Mutating a nanobody against an Armatimonas TPR protein

The starting design is a nanobody modelled against the helices of a tetratricopeptide repeat (TPR) protein from Armatimonas.

Target: MKTIRRIGVISLGIFLAIGSTATYQYVQEIQQSQVAWDWHWKAWKLQQKRHWVEAEQAWKMALRYEKPQRQGHIYLELAKIYQKQKQNQSAIDHYQKALSYDLGREQCADAHLQLGDLLNTQDSVATALPHWQEAARLTPVGMPLMAAGYMVHKEAEARLKTKNLPHRR

Starting nanobody: QVQLVESGGGLVQAGGSLRLSCAASGSTFIFYAMGWYRQAPGKQRDFLAVINSGGSAHYADSVKGRFTISRDNAKNTAYLQMNSLKVEDTAVYYCAASDRYGFRPDYWGQGTQVTVSS

In silico complex, binder last:
Amino acid sequence: MKTIRRIGVISLGIFLAIGSTATYQYVQEIQQSQVAWDWHWKAWKLQQKRHWVEAEQAWKMALRYEKPQRQGHIYLELAKIYQKQKQNQSAIDHYQKALSYDLGREQCADAHLQLGDLLNTQDSVATALPHWQEAARLTPVGMPLMAAGYMVHKEAEARLKTKNLPHRR
Amino acid sequence: QVQLVESGGGLVQAGGSLRLSCAASGSTFIFYAMGWYRQAPGKQRDFLAVINSGGSAHYADSVKGRFTISRDNAKNTAYLQMNSLKVEDTAVYYCAASDRYGFRPDYWGQGTQVTVSS
Repeated sequence: MKTIRRIGVISLGIFLAIGSTATYQYVQEIQQSQVAWDWHWKAWKLQQKRHWVEAEQAWKMALRYEKPQRQGHIYLELAKIYQKQKQNQSAIDHYQKALSYDLGREQCADAHLQLGDLLNTQDSVATALPHWQEAARLTPVGMPLMAAGYMVHKEAEARLKTKNLPHRR
Repeated sequence: QVQLVESGGGLVQAGGSLRLSCAASGSTFIFYAMGWYRQAPGKQRDFLAVINSGGSAHYADSVKGRFTISRDNAKNTAYLQMNSLKVEDTAVYYCAASDRYGFRPDYWGQGTQVTVSS
């Protein structure tokens, strides 16, 4: 048995090495969470600097370490990167993947707005309309929203009004 | 769900220091990453700093070295220590909380005004 000075290591270490599967799993979870946190930060910072390729790679690393139920935000950021790079099908696929998660209300609205725009570019106005409608529904007038949420509502309503008129011929 | 209340804003001379506090209530504080943002008139809300429940912090390049984020989990409080303040730091400062795995805030405080005079 090691000395009491080694019990800081050993009390967790007796429990890590000998006694506690739960303690070992807890340390692993903390380490995985910290790795995901640092990759998420690196990816976000690269994206703000418009370093799209590096940001994409960093988001994919964050995806590897992030808990499955929280990966929706990462797919949303990847979708935005593919959209900025004009990789429209990849952007569509990733917005759709992000929307399969429980996103925050304003993020969900933004995803629907952007997905609608991308689907409309592929001449699928019918597939775009429900997404623009959903973006507007998620950001109702009078709801306390960040400025971005109000912008999403305004842009979604504009698309809906434009599509009630014949498409520019 | 969590409620956030900022305090510690005010008027300060350029070169001075100010410490903002963000008191959280209504939910388990340790489950959230805490962040500070600011918004100057006519500008978008800017990220400043974020700290996870374990105390690991990240900063915007514009404030790194001058601002320090910290948290006291026993008091359910986050702090922003702002040193070497500049007139350009004048803004409404917001505390924010997100889940411990994300940088996108789910909850916001009401904001506190910081004014730096020359």

Numbering is sequential along each chain, not by an antibody scheme. The nanobody's CDR loops gather around target Trp37 and Trp41, while its framework reaches Trp44, Lys45 and Met146. All structures, and all verdicts on whether binding rises, falls or holds, come from computation rather than experiment. Each round mutates the working design, the best so far; mutated residues are the nanobody's, and their partners the target's.

Round 1. In CDR1, Tyr32 has no steady partner and Ala33 rests against Trp37. Do Tyr32Asp and Ala33Gln hurt predicted binding? Prediction: No, they help, and both are kept. Asp32 forms a salt bridge with Arg70, and Gln33 hydrogen-bonds to Trp37 and Trp41. Either polar pairing could explain the gain.

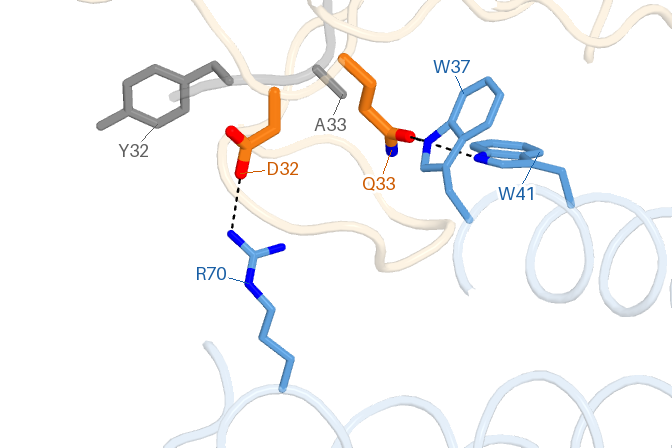
Tyr32Asp and Ala33Gln near Trp37, Trp41 and Arg70, with old side chains gray, new ones orange and target residues blue. Throughout, dashed lines are the polar contacts of just the one model drawn; some don't hold up in repeat predictions, and the text doesn't count them.

Round 2. In CDR2, Asn52 and Ser56 each hydrogen-bond to Gln34 and touch Trp37. Assume Asn52Phe and Ser56Glu are introduced. Is binding predicted to drop? Prediction: Yes, sharply. The nanobody can no longer be placed reliably, perhaps because this spot needs small polar side chains.

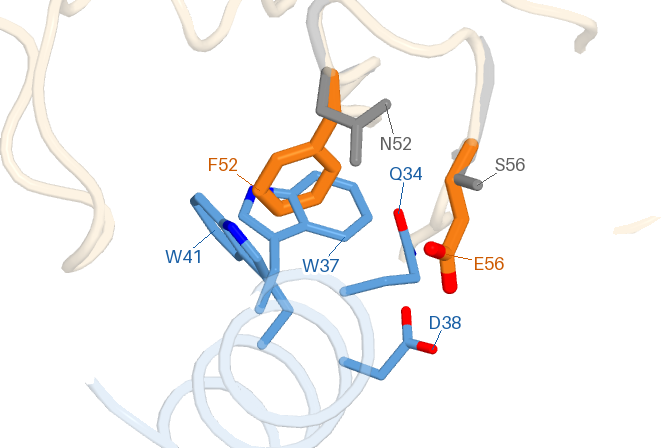
Asn52Phe and Ser56Glu, overlaid on the earlier pose, near Gln34, Trp37, Asp38 and Trp41.

Round 3. Asp32 pairs with Arg70, while Ile51 in CDR2 grazes Trp37. Which direction does modelled binding move with Asp32Thr and Ile51Leu? Prediction: Downward. Neither replacement holds a contact. Neutral threonine cannot form the salt bridge, the likelier cause, though leucine may contribute.

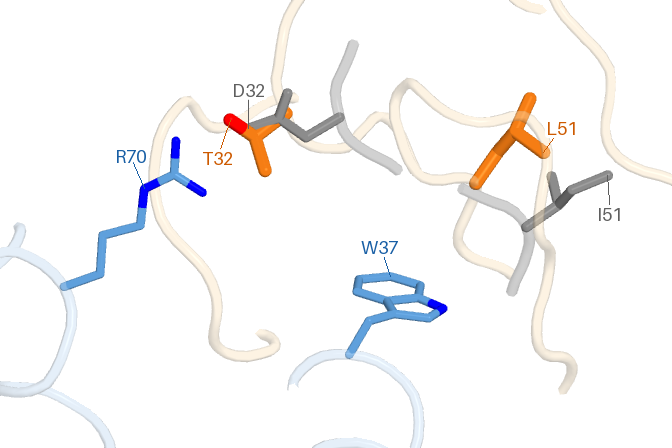
Asp32Thr and Ile51Leu with Trp37 and Arg70.

Round 4. Tyr59 in CDR2 only brushes Lys45, and Asp99 in CDR3 has no lasting contact. Do Tyr59Gln and Asp99Trp hurt predicted binding? Prediction: Yes, they do. Neither gains a partner, and nanobody Ser56 stops packing against Trp37. The contacts offer little further explanation.

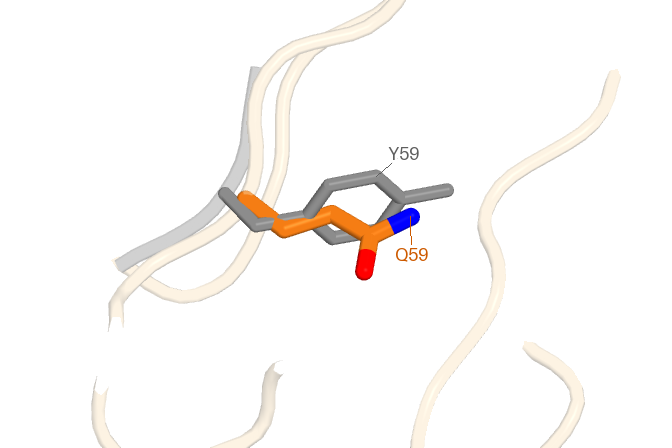
Tyr59Gln, with no target residue close enough to draw.

Round 5. Arg100 in CDR3 skims target Asp102, Leu103 and Gly104. Suppose it becomes tyrosine, Arg100Tyr. Is binding expected to fall? Prediction: No, it rises, and Tyr100 joins the working design. The pose shifts, with the ring lying against His73 and Gln107 and hydrogen-bonding to the latter. Nanobody Tyr101 also reaches Ala36, and Phe103 reaches Trp41. A closer fit of the whole loop probably helps.

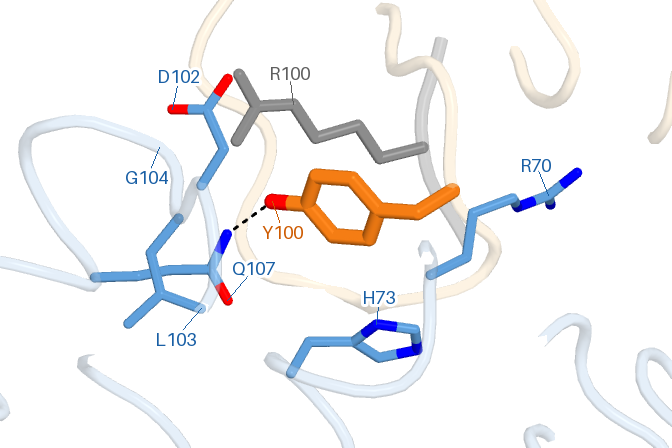
Arg100Tyr near Arg70, His73, Gly104 and Gln107.

Round 6. Tyr101 in CDR3 lies across Ser33, Ala36, Trp37 and His40. Which way does computed binding go with Tyr101Lys? Prediction: Down. Lysine finds no steady partner, and neighboring Tyr100 loses His73 and its hydrogen bond. A flexible, charged chain seems a poor substitute for a flat ring on this helix face.

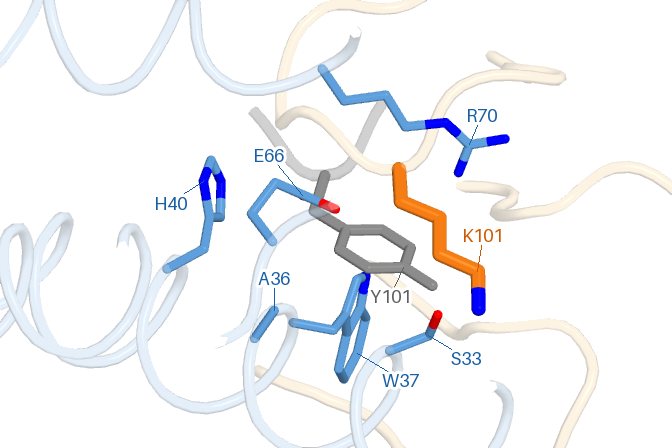
Tyr101Lys near Ser33, Ala36, Trp37 and His40.

Round 7. Arg104 in CDR3 forms a salt bridge with Glu77 and touches Gln107 and the like-charged Lys80. Does Arg104Gly hurt predicted binding? Prediction: Yes. Glycine scarcely reaches Gln107, the pose moves, and nanobody Tyr101 leaves Ala36 and His40. Arginine's bridge and packing apparently outweigh any repulsion from Lys80.

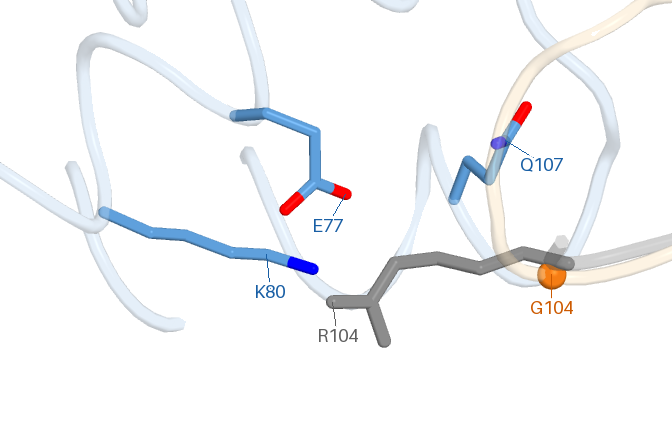
Arg104Gly with Glu77, Lys80 and Gln107.

Round 8. Gly54 in CDR2 makes no steady contact, while Tyr100 engages His73 and Gln107. Assume Gly54Phe and Tyr100Asn are made together. Is binding predicted to drop? Prediction: No, it rises, and both carry forward. Phe54 settles against Ile30 and Ser33; Asn100 keeps His73 but gives up Gln107. The new hydrophobic packing plausibly drives the gain, though neither mutation is tested alone.

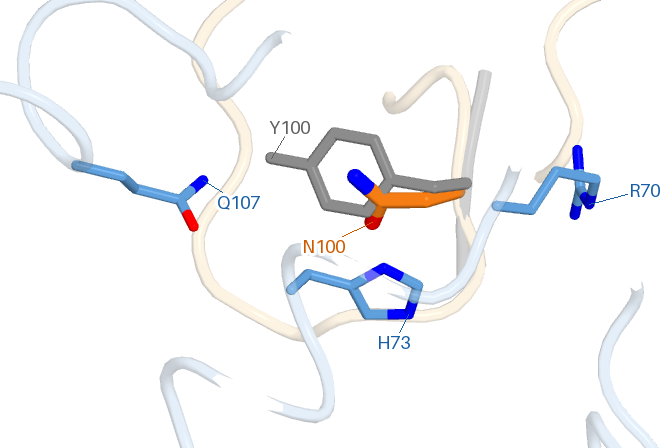
Tyr100Asn with Arg70, His73 and Gln107.

Round 9. Asn52 still contacts Gln34 and Trp37, and Phe54 covers Ile30 and Ser33. Where does modelled binding head with Asn52Asp and Phe54Leu? Prediction: Steeply downward. No trustworthy pose emerges. Aspartate trades a hydrogen-bond donor for a charge, and leucine lacks the ring; either might be responsible.

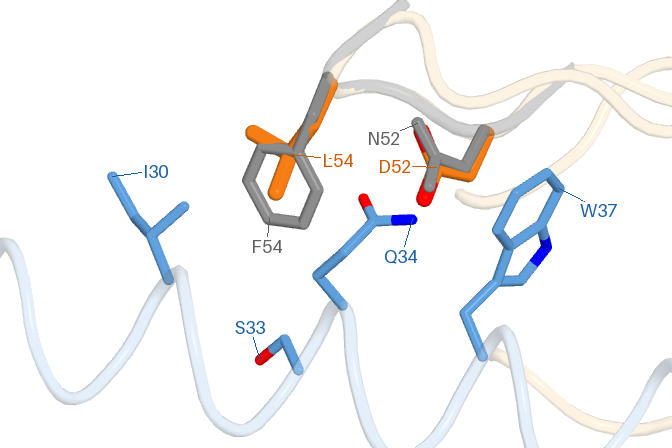
Asn52Asp and Phe54Leu, overlaid on the earlier pose, near Ile30, Ser33, Gln34 and Trp37.

Round 10. Asn100 touches His73, and Tyr101 spans its patch from Ser33 to His40. Do Asn100Arg and Tyr101Arg hurt predicted binding? Prediction: Yes, badly. Arg100 just grazes Arg70, while Arg101 abandons the patch for packing and a backbone hydrogen bond with His73. Losing the ring and adding positive charge near Arg70 may both cost.

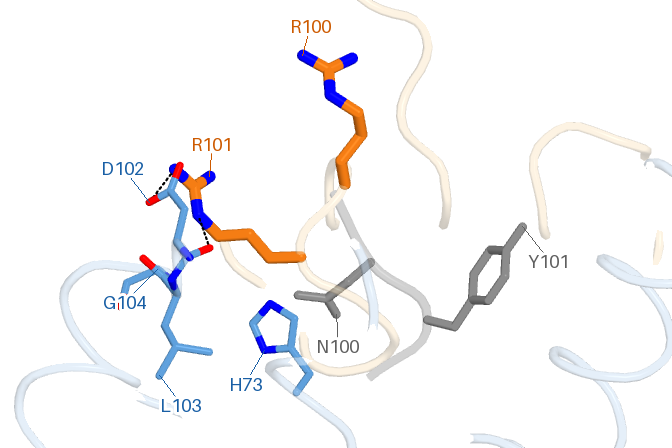
Asn100Arg and Tyr101Arg near His73, Asp102, Leu103 and Gly104, with the old nanobody overlaid on the new pose.

Round 11. His58 in CDR2 rests on Trp37 and Trp41 and hydrogen-bonds to Asp38; Tyr101 occupies its usual patch. Given His58Asp and Tyr101Arg, is binding expected to fall? Prediction: Yes, a long way. The placement becomes uncertain. Two rings are gone, and Asp58 might repel Asp38, but these effects cannot be separated.

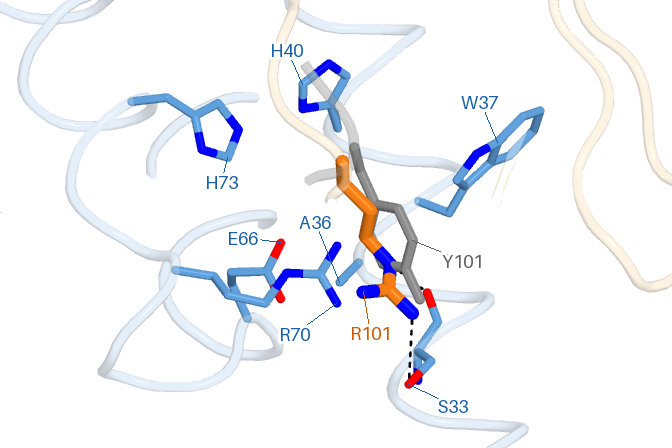
Tyr101Arg near Ser33, Ala36, Trp37 and His40.

Round 12. Arg104 pairs with Glu77 and now lies along Trp44, Lys80 and Gln107. Which direction does predicted binding take with Arg104Tyr? Prediction: Far downward. In a shifted pose, tyrosine meets Gln107, Met146 and Ala148, while nanobody Asn100 loses His73. As with glycine, the salt bridge disappears, suggesting that bulk cannot replace charge here.

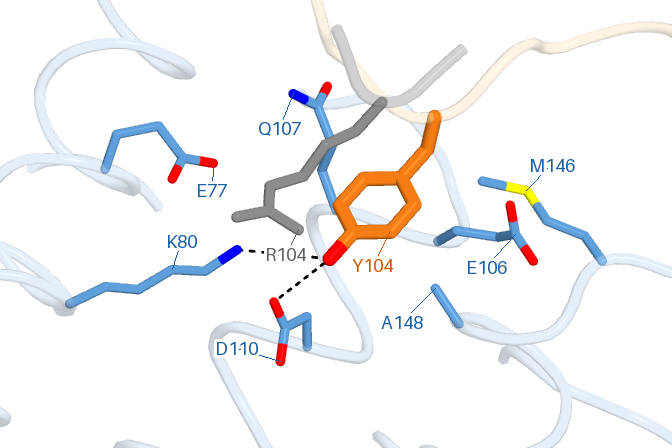
Arg104Tyr near Glu77, Lys80, Gln107, Met146 and Ala148.

Round 13. Tyr101 contacts Ser33, Ala36, Trp37 and His40. Does Tyr101Val hurt computed binding? Prediction: Yes, it weakens it. Valine retains only His40. Although hydrophobic, it is probably too short to cover the patch.

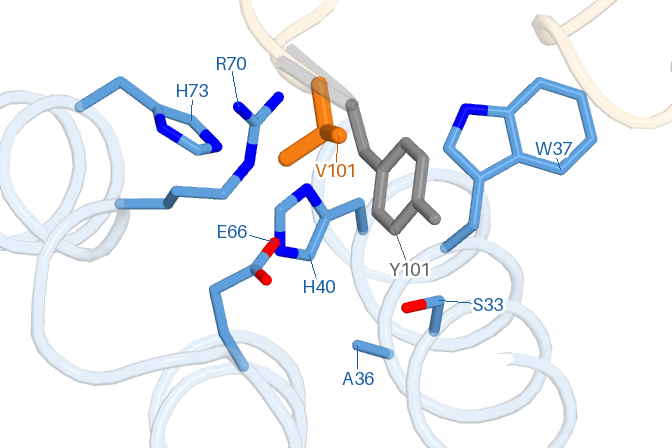
Tyr101Val near Ser33, Ala36, Trp37 and His40.

Round 14. Tyr101 sits as before, and Asp106 in CDR3 touches target Gly104, hydrogen-bonding to its backbone. Assume Tyr101Ser and Asp106Tyr are introduced. Is binding predicted to drop? Prediction: Yes, it declines. Ser101 keeps His40 and hydrogen-bonds to Glu66; Tyr106 packs and hydrogen-bonds with Gln107, which nanobody Arg104 releases. The new bonds seemingly fail to repay what is lost.

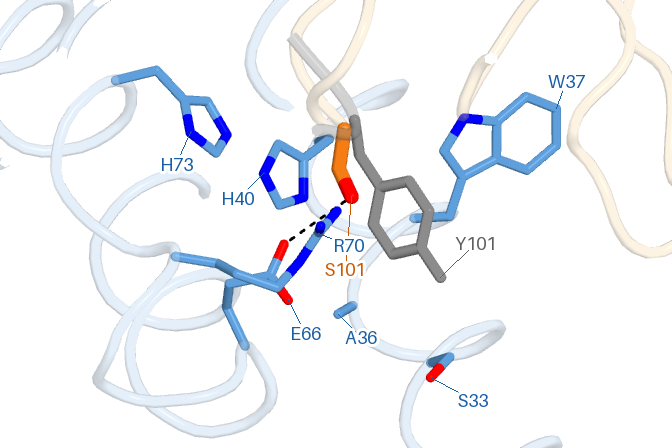
Tyr101Ser near Ser33, Trp37, His40 and Glu66.

Round 15. Asp106 holds the backbone of target Gly104. Which direction does modelled binding move with Asp106Glu? Prediction: Nowhere; it stays about level, and Asp106 remains. The longer glutamate loses the hydrogen bond and hardly meets Gly104, so that bond probably contributes little.

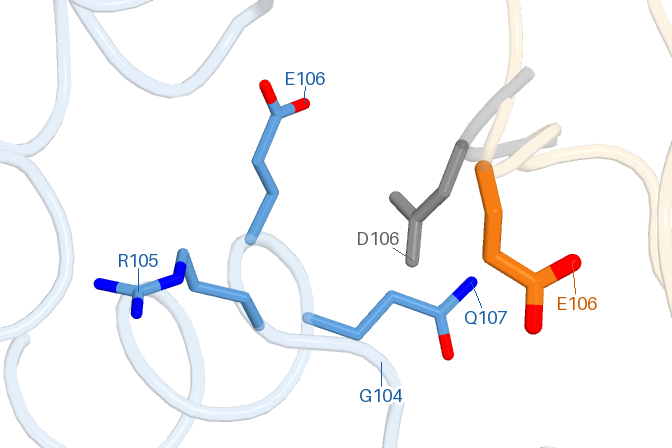
Asp106Glu with target Gly104, Arg105, Glu106 and Gln107.

The best design overall comes from round 8 and carries Tyr32Asp, Ala33Gln, Gly54Phe and Arg100Asn. Its interface is confidently modelled, and it is predicted to bind far better than the start.

Final nanobody: QVQLVESGGGLVQAGGSLRLSCAASGSTFIFDQMGWYRQAPGKQRDFLAVINSFGSAHYADSVKGRFTISRDNAKNTAYLQMNSLKVEDTAVYYCAASDNYGFRPDYWGQGTQVTVSS

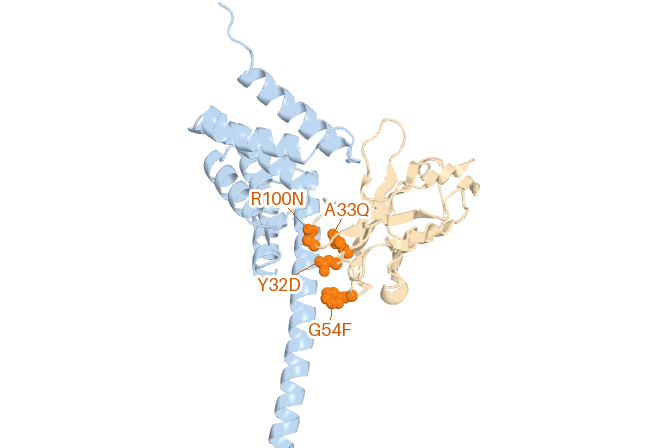
The final complex, target pale blue and nanobody pale orange, with side chains that differ from the start as orange spheres.

What does this target want? The predictions favor aromatic cover for the helix running from its Ile30 to Trp44, supplied by nanobody Phe54, His58, Tyr101 and Phe103. They also favor complementary charges: nanobody Asp32 opposite Arg70, and Arg104 opposite Glu77. The clearest evidence is for Tyr101 and Arg104, since single replacements at each lower predicted binding. Support for the others comes from paired mutations or, for Phe103, contacts alone.

Neutral polar side chains appear to suit nanobody positions 33, 52 and 56, hydrogen-bonding to target Trp37 and Gln34. Position 100 does better with an uncharged residue against His73, and 106 accepts either acid. The predictions argue against small or positive residues at 101, removing the charge at 104 and, more tentatively, bulk or acids at 52, 56 and 58.